How do you grip a protein surface that is part exposed backbone, part grease and part charge? This site on an alpha/beta hydrolase from Eubacteriales offers a strand edge with hydrogen bonds to fill, a neighboring helix rich in nonpolar side chains, and charged residues on either side.

The target sequence: MPGFYPWVIVPELQAVLEWMQPRWKTISLRANSIGAYFSMLALADRTIEKALFVSPVVNMEKLMLDMMNWAGVTEEQLRLKGEIPTSFGQTLSWNYLSWVREHPVSDWKTPTAVLFAGKDHLTSRETMGNFVKDCRAVLTVYEAGEHWFHTPEQLAELRKWEQKNLAC

The starting design, an 84-residue minibinder: MKKVKAVITINSGGNPDEEFDESAAESLLPDDDDEDRLILYVSPKANGFMSPFTADSEEELEELVEDLREHLKGYPIAISLSVR

Predicted complex (target, then binder):
């Protein structure tokens, strides 16, 4: 994952939305992956017409704990060392995990459509199902999709889903 | 009267080299008659937003970008404009 931190990103998104709101009649949100997590942190208490999430990160703590498990890193090891690099290009951070635990996403009330990849390696169907139920989101599953939609076929399905859910 | 369309990209961390998804930009731009709607696109690559902007001129777009830059003064961001 990029080294983006929510304590940097969340204030920036809030400032951007504050600039946008007096200038446009309606604002819709489209977010990918961890961008959806940052958006929910920043914008849960804001007026957004609707949200379109593609492969969203909907449980950041669980994702971080899963990455620790993949790396064979216990919570105590991470707490004592602070940061532990992994073989898959991520650096685990105790301060980040602690921050995530201390800053839960508020009740997300924005009307939300989700495009979930059937082959998503970061988020289970159970985790996504819980989010969809809790937030009353509309779920579309593309069974052949991957976390990052990137092939021409995958991108064509993504664009079709976007147009369908932006219409209306 | 032909309007100017644009994408405004805001990159967190001040890295103007982060690639914005060109395919997403095309898909999310509205028709000319949907000027009252804005789509905020949040991506881990760019932390960007796309404007379904139409404006009377590039000068108006540049003024809008400068106003945004002043509003975000002090944040670790980079702003770029792509006229379509």
């Amino acid at each position: 994952m990029p080294g983006f931190y929510p304590w940097v990103i969340v204030p920036e998104l809030q400032a951007v939305l504050e600039w946008m709101q007096p200038r446009w009649k309606t604002i819709s949100l489209r977010a990918n992956s961890i961008g959806a997590y940052f958006s929910m942190l920043a914008l849960a208490d804001r007026t957004i017409e609707k949200a379109l999430f593609v492969s969203p990160v909907v449980n950041m703590e669980k994702l971080m704990l899963d990455m620790m498990n993949w790396a064979g890193v216990t919570e105590e090891q991470l707490r004592l060392k602070g940061e532990i690099p992994t073989s898959f290009g991520q650096t685990l951070s105790w301060n980040y995990l602690s921050w995530v635990r201390e800053h839960p996403v508020s009740d997300w009330k924005t009307p939300t459509a989700v495009l979930f990849a059937g082959k998503d390696h970061l988020t289970s169907r159970e985790t996504m199902g819980n989010f969809v139920k809790d937030c009353r989101a509309v779920l579309t599953v593309y069974e052949a999709g991957e976390h990052w939609f990137h092939t021409p076929e995958q991108l064509a399905e993504l664009r079709k889903w976007e147009q369908k859910n932006l219409a209306c | 009267m032909k309007k100017v369309k644009a994408v405004i990209t805001i990159n967190s961390g001040g890295n103007p080299d982060e690639e914005f998804d060109e395919s997403a930009a095309e898909s999310l731009l509205p028709d000319d008659d949907d000027e009252d709607r804005l789509i905020l696109y949040v991506s881990p690559k760019a932390n960007g937003f796309m404007s379904p902007f139409t404006a009377d001129s590039e000068e108006e777009l540049e003024e809008l970008v400068e106003d945004l830059r002043e509003h975000l003064k002090g944040y670790p961001i980079a702003i770029s404009l792509s006229v379509r």

Every effect reported here rests on a model's assessment of a predicted interface, so structures and outcomes alike are computed, not measured.

The binder's second strand pairs with the target's strand edge, its second helix covers target Trp19, and its first helix meets target Arg159, Glu162 and Gln163. Each step makes mutations in the baseline, the best binder so far.

## Step 1: Helix and loop

The p.Ala24Ile, p.Glu35Asp variant binds better than the baseline: agree or disagree? Disagree; it is predicted to be about equal, and the baseline stays.

Before and after, binder position 24 only grazes target Arg159, and position 35 target Trp24. Binder Asp21 and Ser23 lose their salt bridge and hydrogen bond to target Arg159, which suggests those links contribute little.

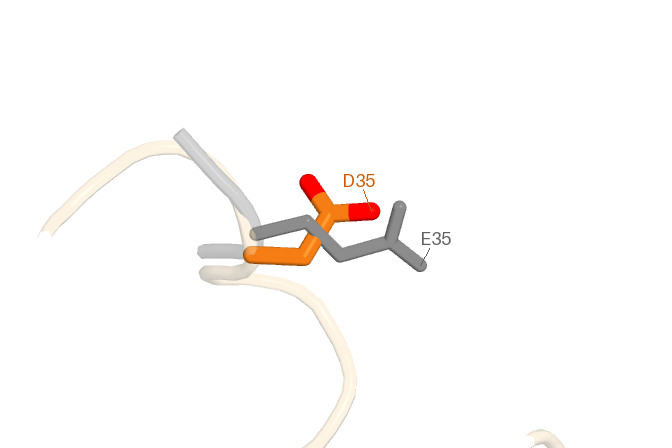
The p.Glu35Asp site, with the old side chain gray and the new orange; target residues, blue in close-ups, are too distant to appear. Dashes in these pictures mark polar contacts in a single prediction; the text counts only contacts that most of the models share.

## Step 2: Three polar side chains

Would a variant with p.Leu28Asn, p.Ser51Arg and p.Leu68Ser outcompete the baseline? No, it is predicted to lose badly.

Binder Leu28 normally rests against target Arg30, and Leu68 against target Trp19, while Ser51 has no steady partner. The variant cannot be placed reliably, so its contacts are unknown. Losing two nonpolar contacts is a plausible cause, though the arginine may contribute.

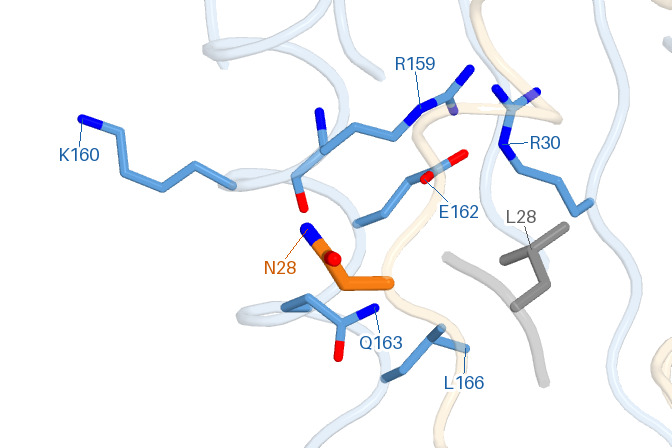
The p.Leu28Asn variant laid onto the earlier pose, near target Arg30, Glu162 and Leu166.

## Step 3: Two leucines

Do p.Leu28Ile and p.Leu68Trp compromise binding? Yes, predicted binding suffers severely.

Binder Ile28 keeps target Arg30 and adds Glu162 and Leu166. Binder Trp68 spreads from target Trp19 to Met20, Arg23 and Trp24. Yet binder Leu40 loses its contact with target Met20, so the bulky ring may disturb nearby packing. Touching more residues need not mean fitting better.

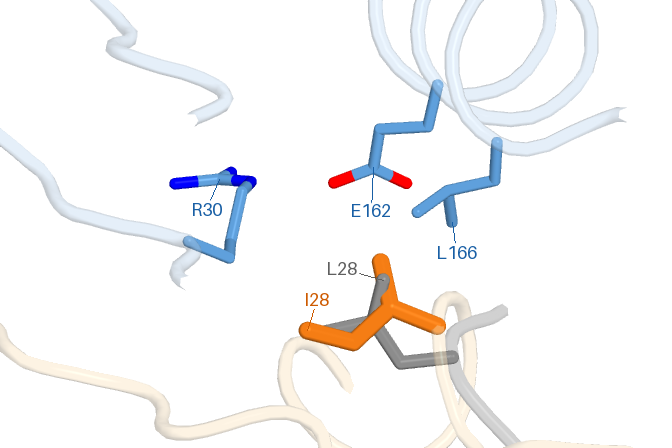
The p.Leu28Ile mutation beside target Arg30, Glu162 and Leu166.

## Step 4: Smaller side chains

How do p.Ser27Ala and p.Ile77Val change affinity? They are predicted to raise it, and this variant becomes the baseline.

Binder Ala27 gives up serine's side-chain hydrogen bonds to target Glu162 and Gln163, keeps the backbone bond to Gln163, and nestles against target Arg159. Binder Val77 touches target Glu12 as isoleucine does. Hydrogen bonds must repay the cost of shedding water, which may favor alanine, but neither mutation is tested alone.

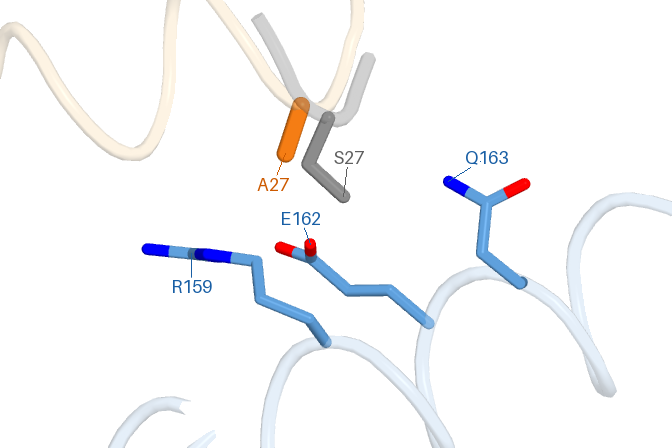
The p.Ser27Ala mutation beside target Arg159, Glu162 and Gln163.

## Step 5: Two loops

Can a variant with p.Glu35Ala and p.Ala46Gly out-bind the baseline? Yes, the prediction says it can, and both mutations carry forward.

Binder position 35 still only skims target Trp24. Binder Gly46, unlike alanine, brushes target Ile9, Ile34, Gly35 and Phe38, and binder Pro44 trades packing against target Ile34 for a backbone hydrogen bond with it. Glycine's flexibility may let the loop settle closer.

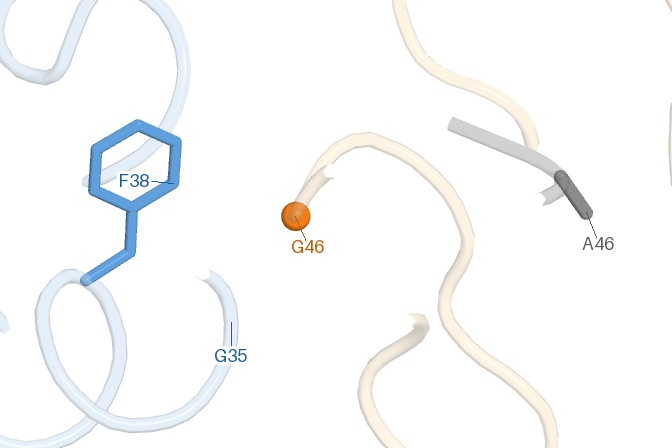
The p.Ala46Gly mutation near target Gly35 and Phe38, with the old binder laid onto the new pose.

## Step 6: A loop and the second helix

If p.Gly46Val, p.Leu64Met and p.His71Val were the only differences, would binding stay the same? No, it is predicted to decrease.

Binder Val46 loses glycine's light contacts, and Pro44's new backbone bond disappears. Binder Val71 still touches target Trp19 but cannot replace histidine's hydrogen bond to the backbone of target Ala15. Either loss could matter, whereas binder Met64 keeps leucine's partners, target Trp19 and Trp24.

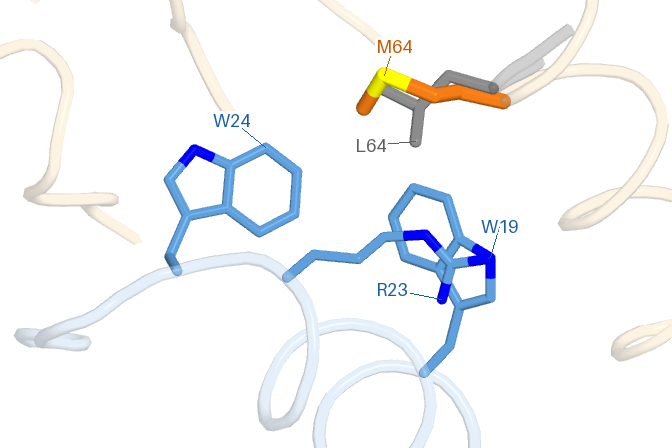
The p.Leu64Met mutation beside target Trp19, Arg23 and Trp24.

## Step 7: Along the strands

Together, p.Arg37Lys, p.Tyr41Ile and p.Val83Ile make a better binder: agree or disagree? Disagree; modelled binding is about equal, so none is kept.

Binder Lys37, like arginine, skims target Trp24 and Thr26, and position 83 stays out of steady contact. Binder Ile41 takes over tyrosine's packing against target Arg30, suggesting that this contact needs no aromatic ring.

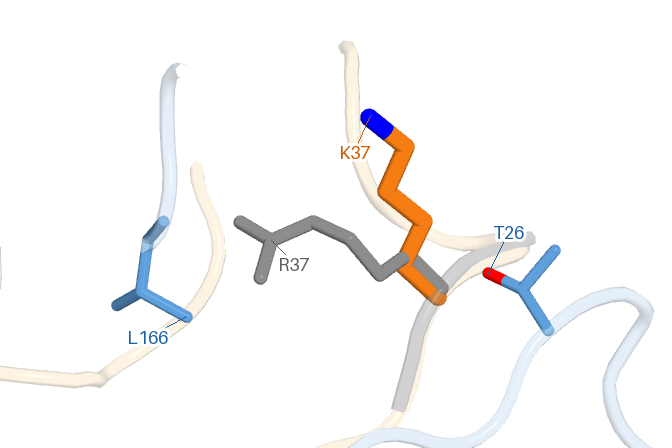
The p.Arg37Lys mutation near target Thr26 and Leu166.

## Step 8: Facing the target helix

Would a variant with p.Ser51Tyr, p.Asp67Trp and p.His71Ile outcompete the baseline? No, it is expected to lose by a wide margin.

Binder Trp67 lies against target Ala15, Glu18 and Trp19, forfeiting aspartate's hydrogen bond to Trp19 and salt bridge to target Arg23. Binder Ile71 loses the bond to target Ala15, while Tyr51 reaches target Glu12, Leu13 and Val16. The whole binder shifts, perhaps because bulk replaces the polar links that position it.

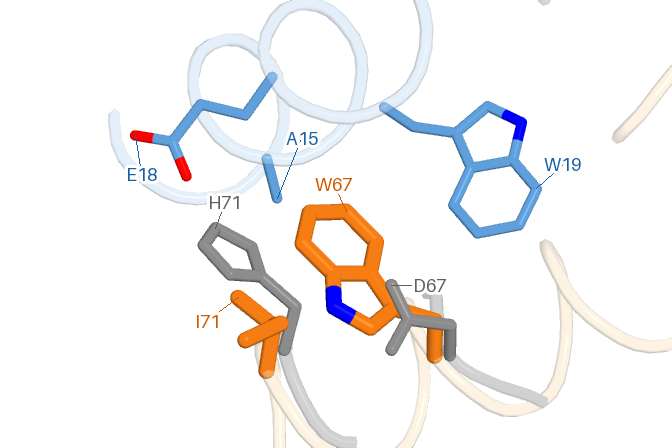
The p.Asp67Trp and p.His71Ile mutations near target Ala15, Glu18 and Trp19, with the old binder laid onto the new pose.

## Step 9: An amide and a hydroxyl

Do p.Val42Gln and p.Phe49Tyr compromise binding? Yes, computed binding weakens.

Binder Gln42 loses valine's contact with target Leu13 and its backbone bond to target Asn32. Binder Tyr49 gains hydrogen bonds to target Ile9 and Glu12 but leaves target Val16. The new bonds apparently cannot make up for poorer strand pairing and nonpolar packing.

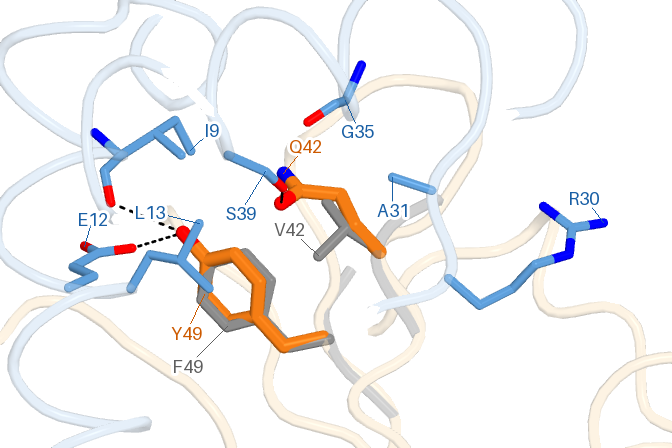
The p.Val42Gln and p.Phe49Tyr mutations among target Ile9, Glu12, Leu13, Arg30 and Ala31.

## Step 10: A ring and a charge

How do p.Leu28Phe and p.Pro44Arg change affinity? Predicted affinity hardly moves, and the baseline stands.

Binder Phe28 keeps target Glu162 and adds Arg30 and Leu166, to no evident benefit. Binder Arg44 reproduces proline's packing against target Asn32 and Trp148 and its backbone bond to target Ile34, which may explain why such a different residue is tolerated.

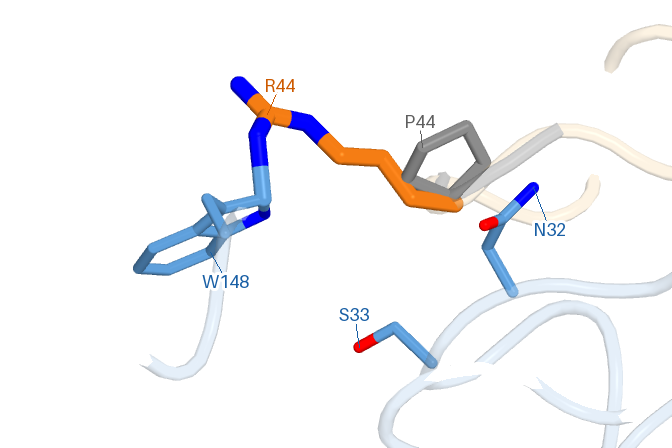
The p.Pro44Arg mutation beside target Asn32, Ser33 and Trp148.

## Step 11: Two serines

Can a variant with p.Ser12Ile and p.Ser51Thr out-bind the baseline? No, it falls short in the prediction.

Binder Ile12 exchanges a hydrogen bond to target Glu12 for contact with target Phe4 and Ile9. Binder Thr51 loses serine's faint touch on target Met20, and Pro44's backbone bond also goes. The lost hydrogen bonds may outweigh the added grease.

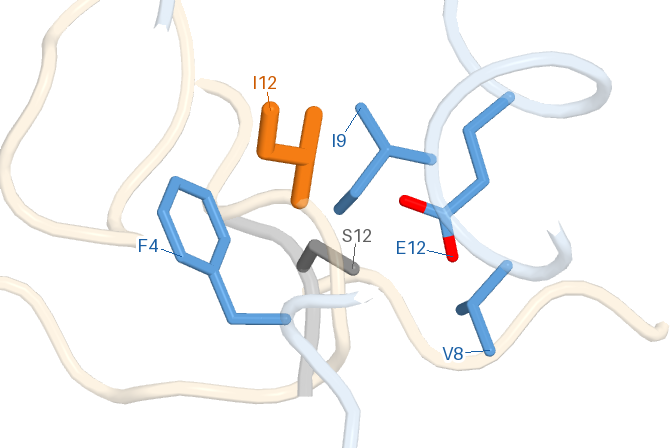
The p.Ser12Ile mutation near target Phe4, Val8, Ile9 and Glu12.

## Step 12: Isoleucine in, isoleucine out

With p.Ala35Ile and p.Ile39Lys as the only changes, would binding stay the same? No, it is predicted to drop sharply.

Binder position 35 remains at the fringe, by target Trp24. Binder Ile39 sits against target Leu166, whereas Lys39 merely grazes target Ser28. Replacing that nonpolar contact with a charge seems the likelier cause.

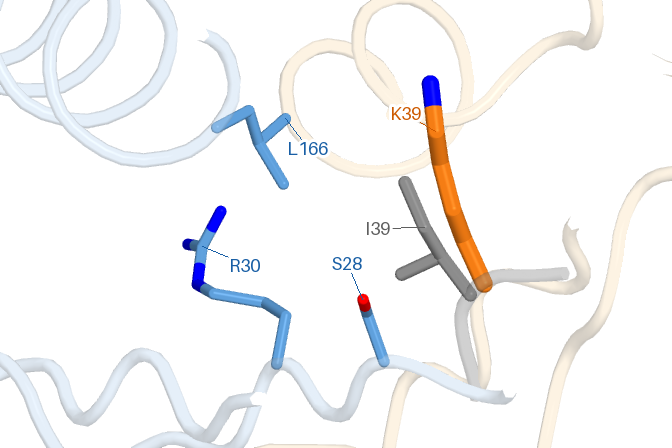
The p.Ile39Lys mutation near target Ser28, Arg30 and Leu166.

## Step 13: Nonpolar swaps

Combining p.Ile10Leu, p.Ala35Gly and p.Leu68Val improves binding: agree or disagree? Disagree; modelled binding is far worse.

All three positions keep their respective target neighbors, Val16, Trp24 and Trp19, so their own contacts do not explain the drop. Elsewhere, binder Val42, Pro44 and Phe49 lose links to target Ala31, Ile34 and Ile9, hinting at a wider change in fit.

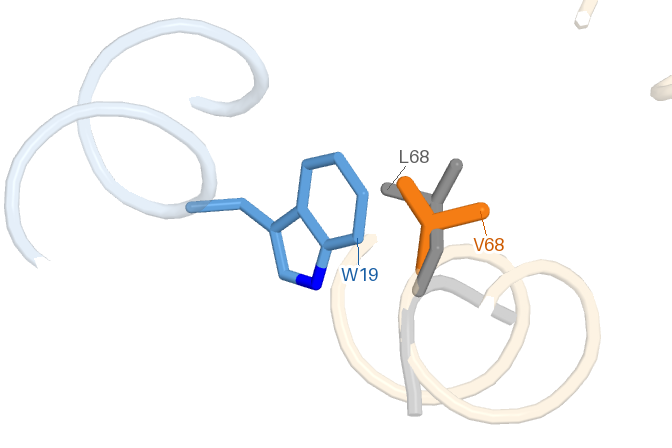
The p.Leu68Val mutation beside target Trp19.

## Step 14: Close relatives

Do p.Lys45Arg and p.Phe53Tyr compromise binding? No, predicted binding is intact but no better, so neither is kept.

Binder Arg45, like lysine, only brushes target Ile34 and Phe38, now along with Phe4. Binder Tyr53 preserves the aromatic contact with target Trp24. Similar chemistry seems to do the same job.

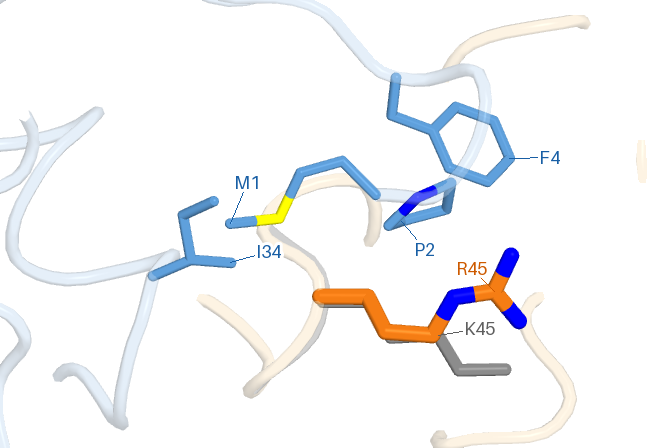
The p.Lys45Arg mutation near target Met1, Pro2, Phe4 and Ile34.

## Step 15: Two aromatic rings

How do p.Leu40Trp and p.Pro44His change affinity? They are expected to lower it.

Binder Trp40 keeps leucine's backbone bonds and reaches beyond target Met20 to Leu13, Val16, Leu17, Ile27 and Leu43. Binder His44 retains target Trp148 but loses Asn32 and the bond to Ile34. The tryptophan may crowd the site, or the loop's losses may mask its benefit.

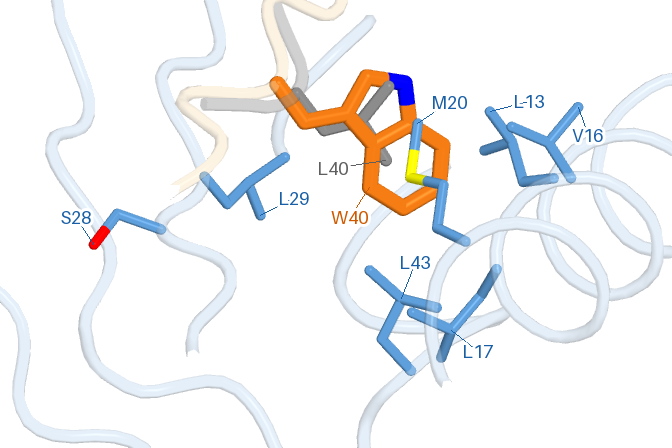
The p.Leu40Trp mutation among target Leu13, Val16, Leu17, Met20 and Leu43.

## Step 16: First helix, second strand

Can a variant with p.Ala27Ser, p.Arg37Lys and p.Tyr41Ser out-bind the baseline? No, its computed binding is weaker.

Binder Ser27 regains a hydrogen bond to target Glu162 but loses alanine's links to target Arg159 and Gln163. Binder Ser41 scarcely reaches tyrosine's partner, target Arg30, and Lys37 stays peripheral. Lost packing at either serine could be responsible.

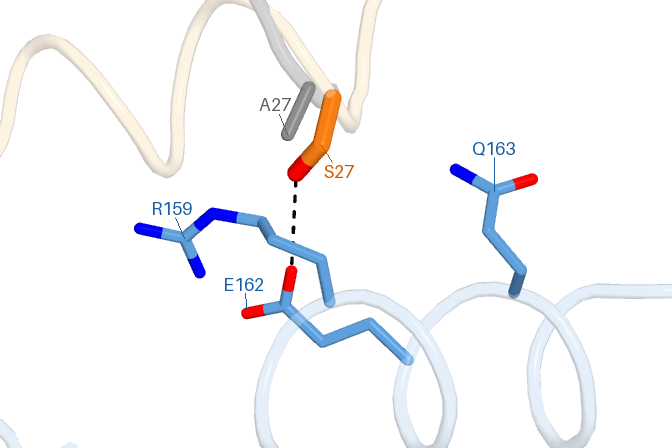
The p.Ala27Ser mutation beside target Arg159, Glu162 and Gln163.

## Step 17: Two amides

If only p.Leu28Asn and p.Ile39Gln were introduced, would binding stay the same? No, a large decrease is predicted.

Binder Asn28 swaps packing against target Glu162 for a backbone hydrogen bond to target Arg30. Binder Gln39 only skims isoleucine's partner, target Leu166, and its neighbors. Together with steps 2 and 12, this suggests that the patch prefers nonpolar partners despite its charges.

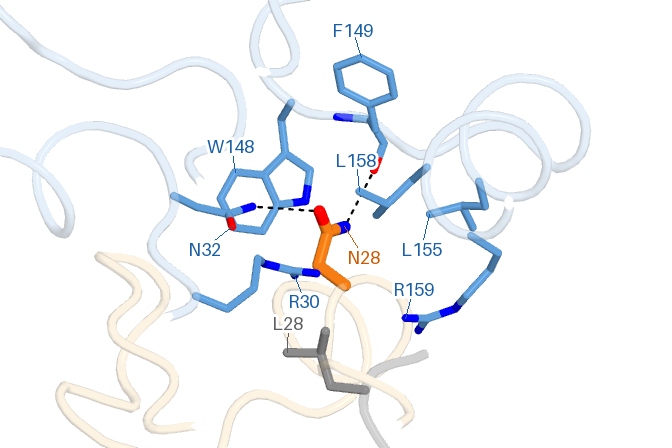
The p.Leu28Asn mutation near target Arg30, Asn32, Trp148 and Arg159, with the old binder laid onto the new pose.

## Step 18: Two strands and a loop

Would a variant with p.Arg37Lys, p.Ser43Asp and p.Ser51Leu outcompete the baseline? Yes, it is predicted to, and it becomes the baseline.

Binder Leu51 lies against target Trp19 and Met20, where serine hardly reaches. Binder Lys37 settles against target Thr26, while Asp43, like serine, grazes target Asn32 and Gly35. Leucine filling a nonpolar gap is an appealing explanation, though no variant isolates it.

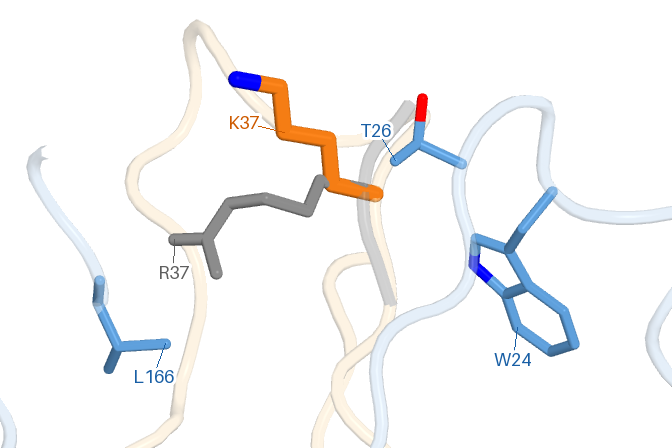
The p.Arg37Lys mutation near target Trp24, Thr26 and Leu166.

## What this target wants

The best design carries p.Ser27Ala, p.Glu35Ala, p.Arg37Lys, p.Ser43Asp, p.Ala46Gly, p.Ser51Leu and p.Ile77Val. Its interface is confidently modelled, and its predicted binding is far better than the starting design's.

Its sequence: MKKVKAVITINSGGNPDEEFDESAAEALLPDDDDADKLILYVDPKGNGFMLPFTADSEEELEELVEDLREHLKGYPVAISLSVR

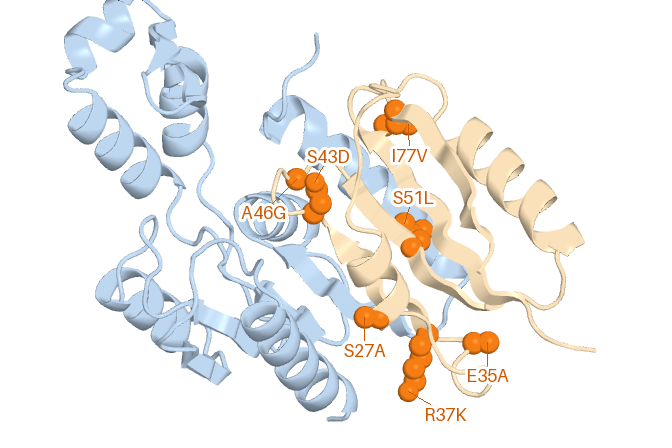
The final complex, with the target pale blue, the binder pale orange and side chains that differ from the start as orange spheres.

Because the mutations come in groups, preferences at single positions are inferences. The predictions favor a binder that pairs its backbone with the target strand through Asp36, Leu38, Leu40 and Val42, then continues into a loop with a backbone bond at position 44 and glycine at 46.

On one side, they favor nonpolar binder residues Phe49, Leu51 and Leu68 against the target helix bearing Val16, Trp19 and Met20. Binder Ser12, Asp67 and His71 add polar links to target Glu12, Arg23 and Ala15, respectively. On the other side, they favor a small Ala27, leucine or phenylalanine at 28, and Ile39, facing target Arg159, Glu162 and Leu166.

The same predictions argue against polar side chains at binder positions 28, 39 and 42, against resizing Leu68, and against trading the polar links at 12, 67 and 71 for nonpolar bulk.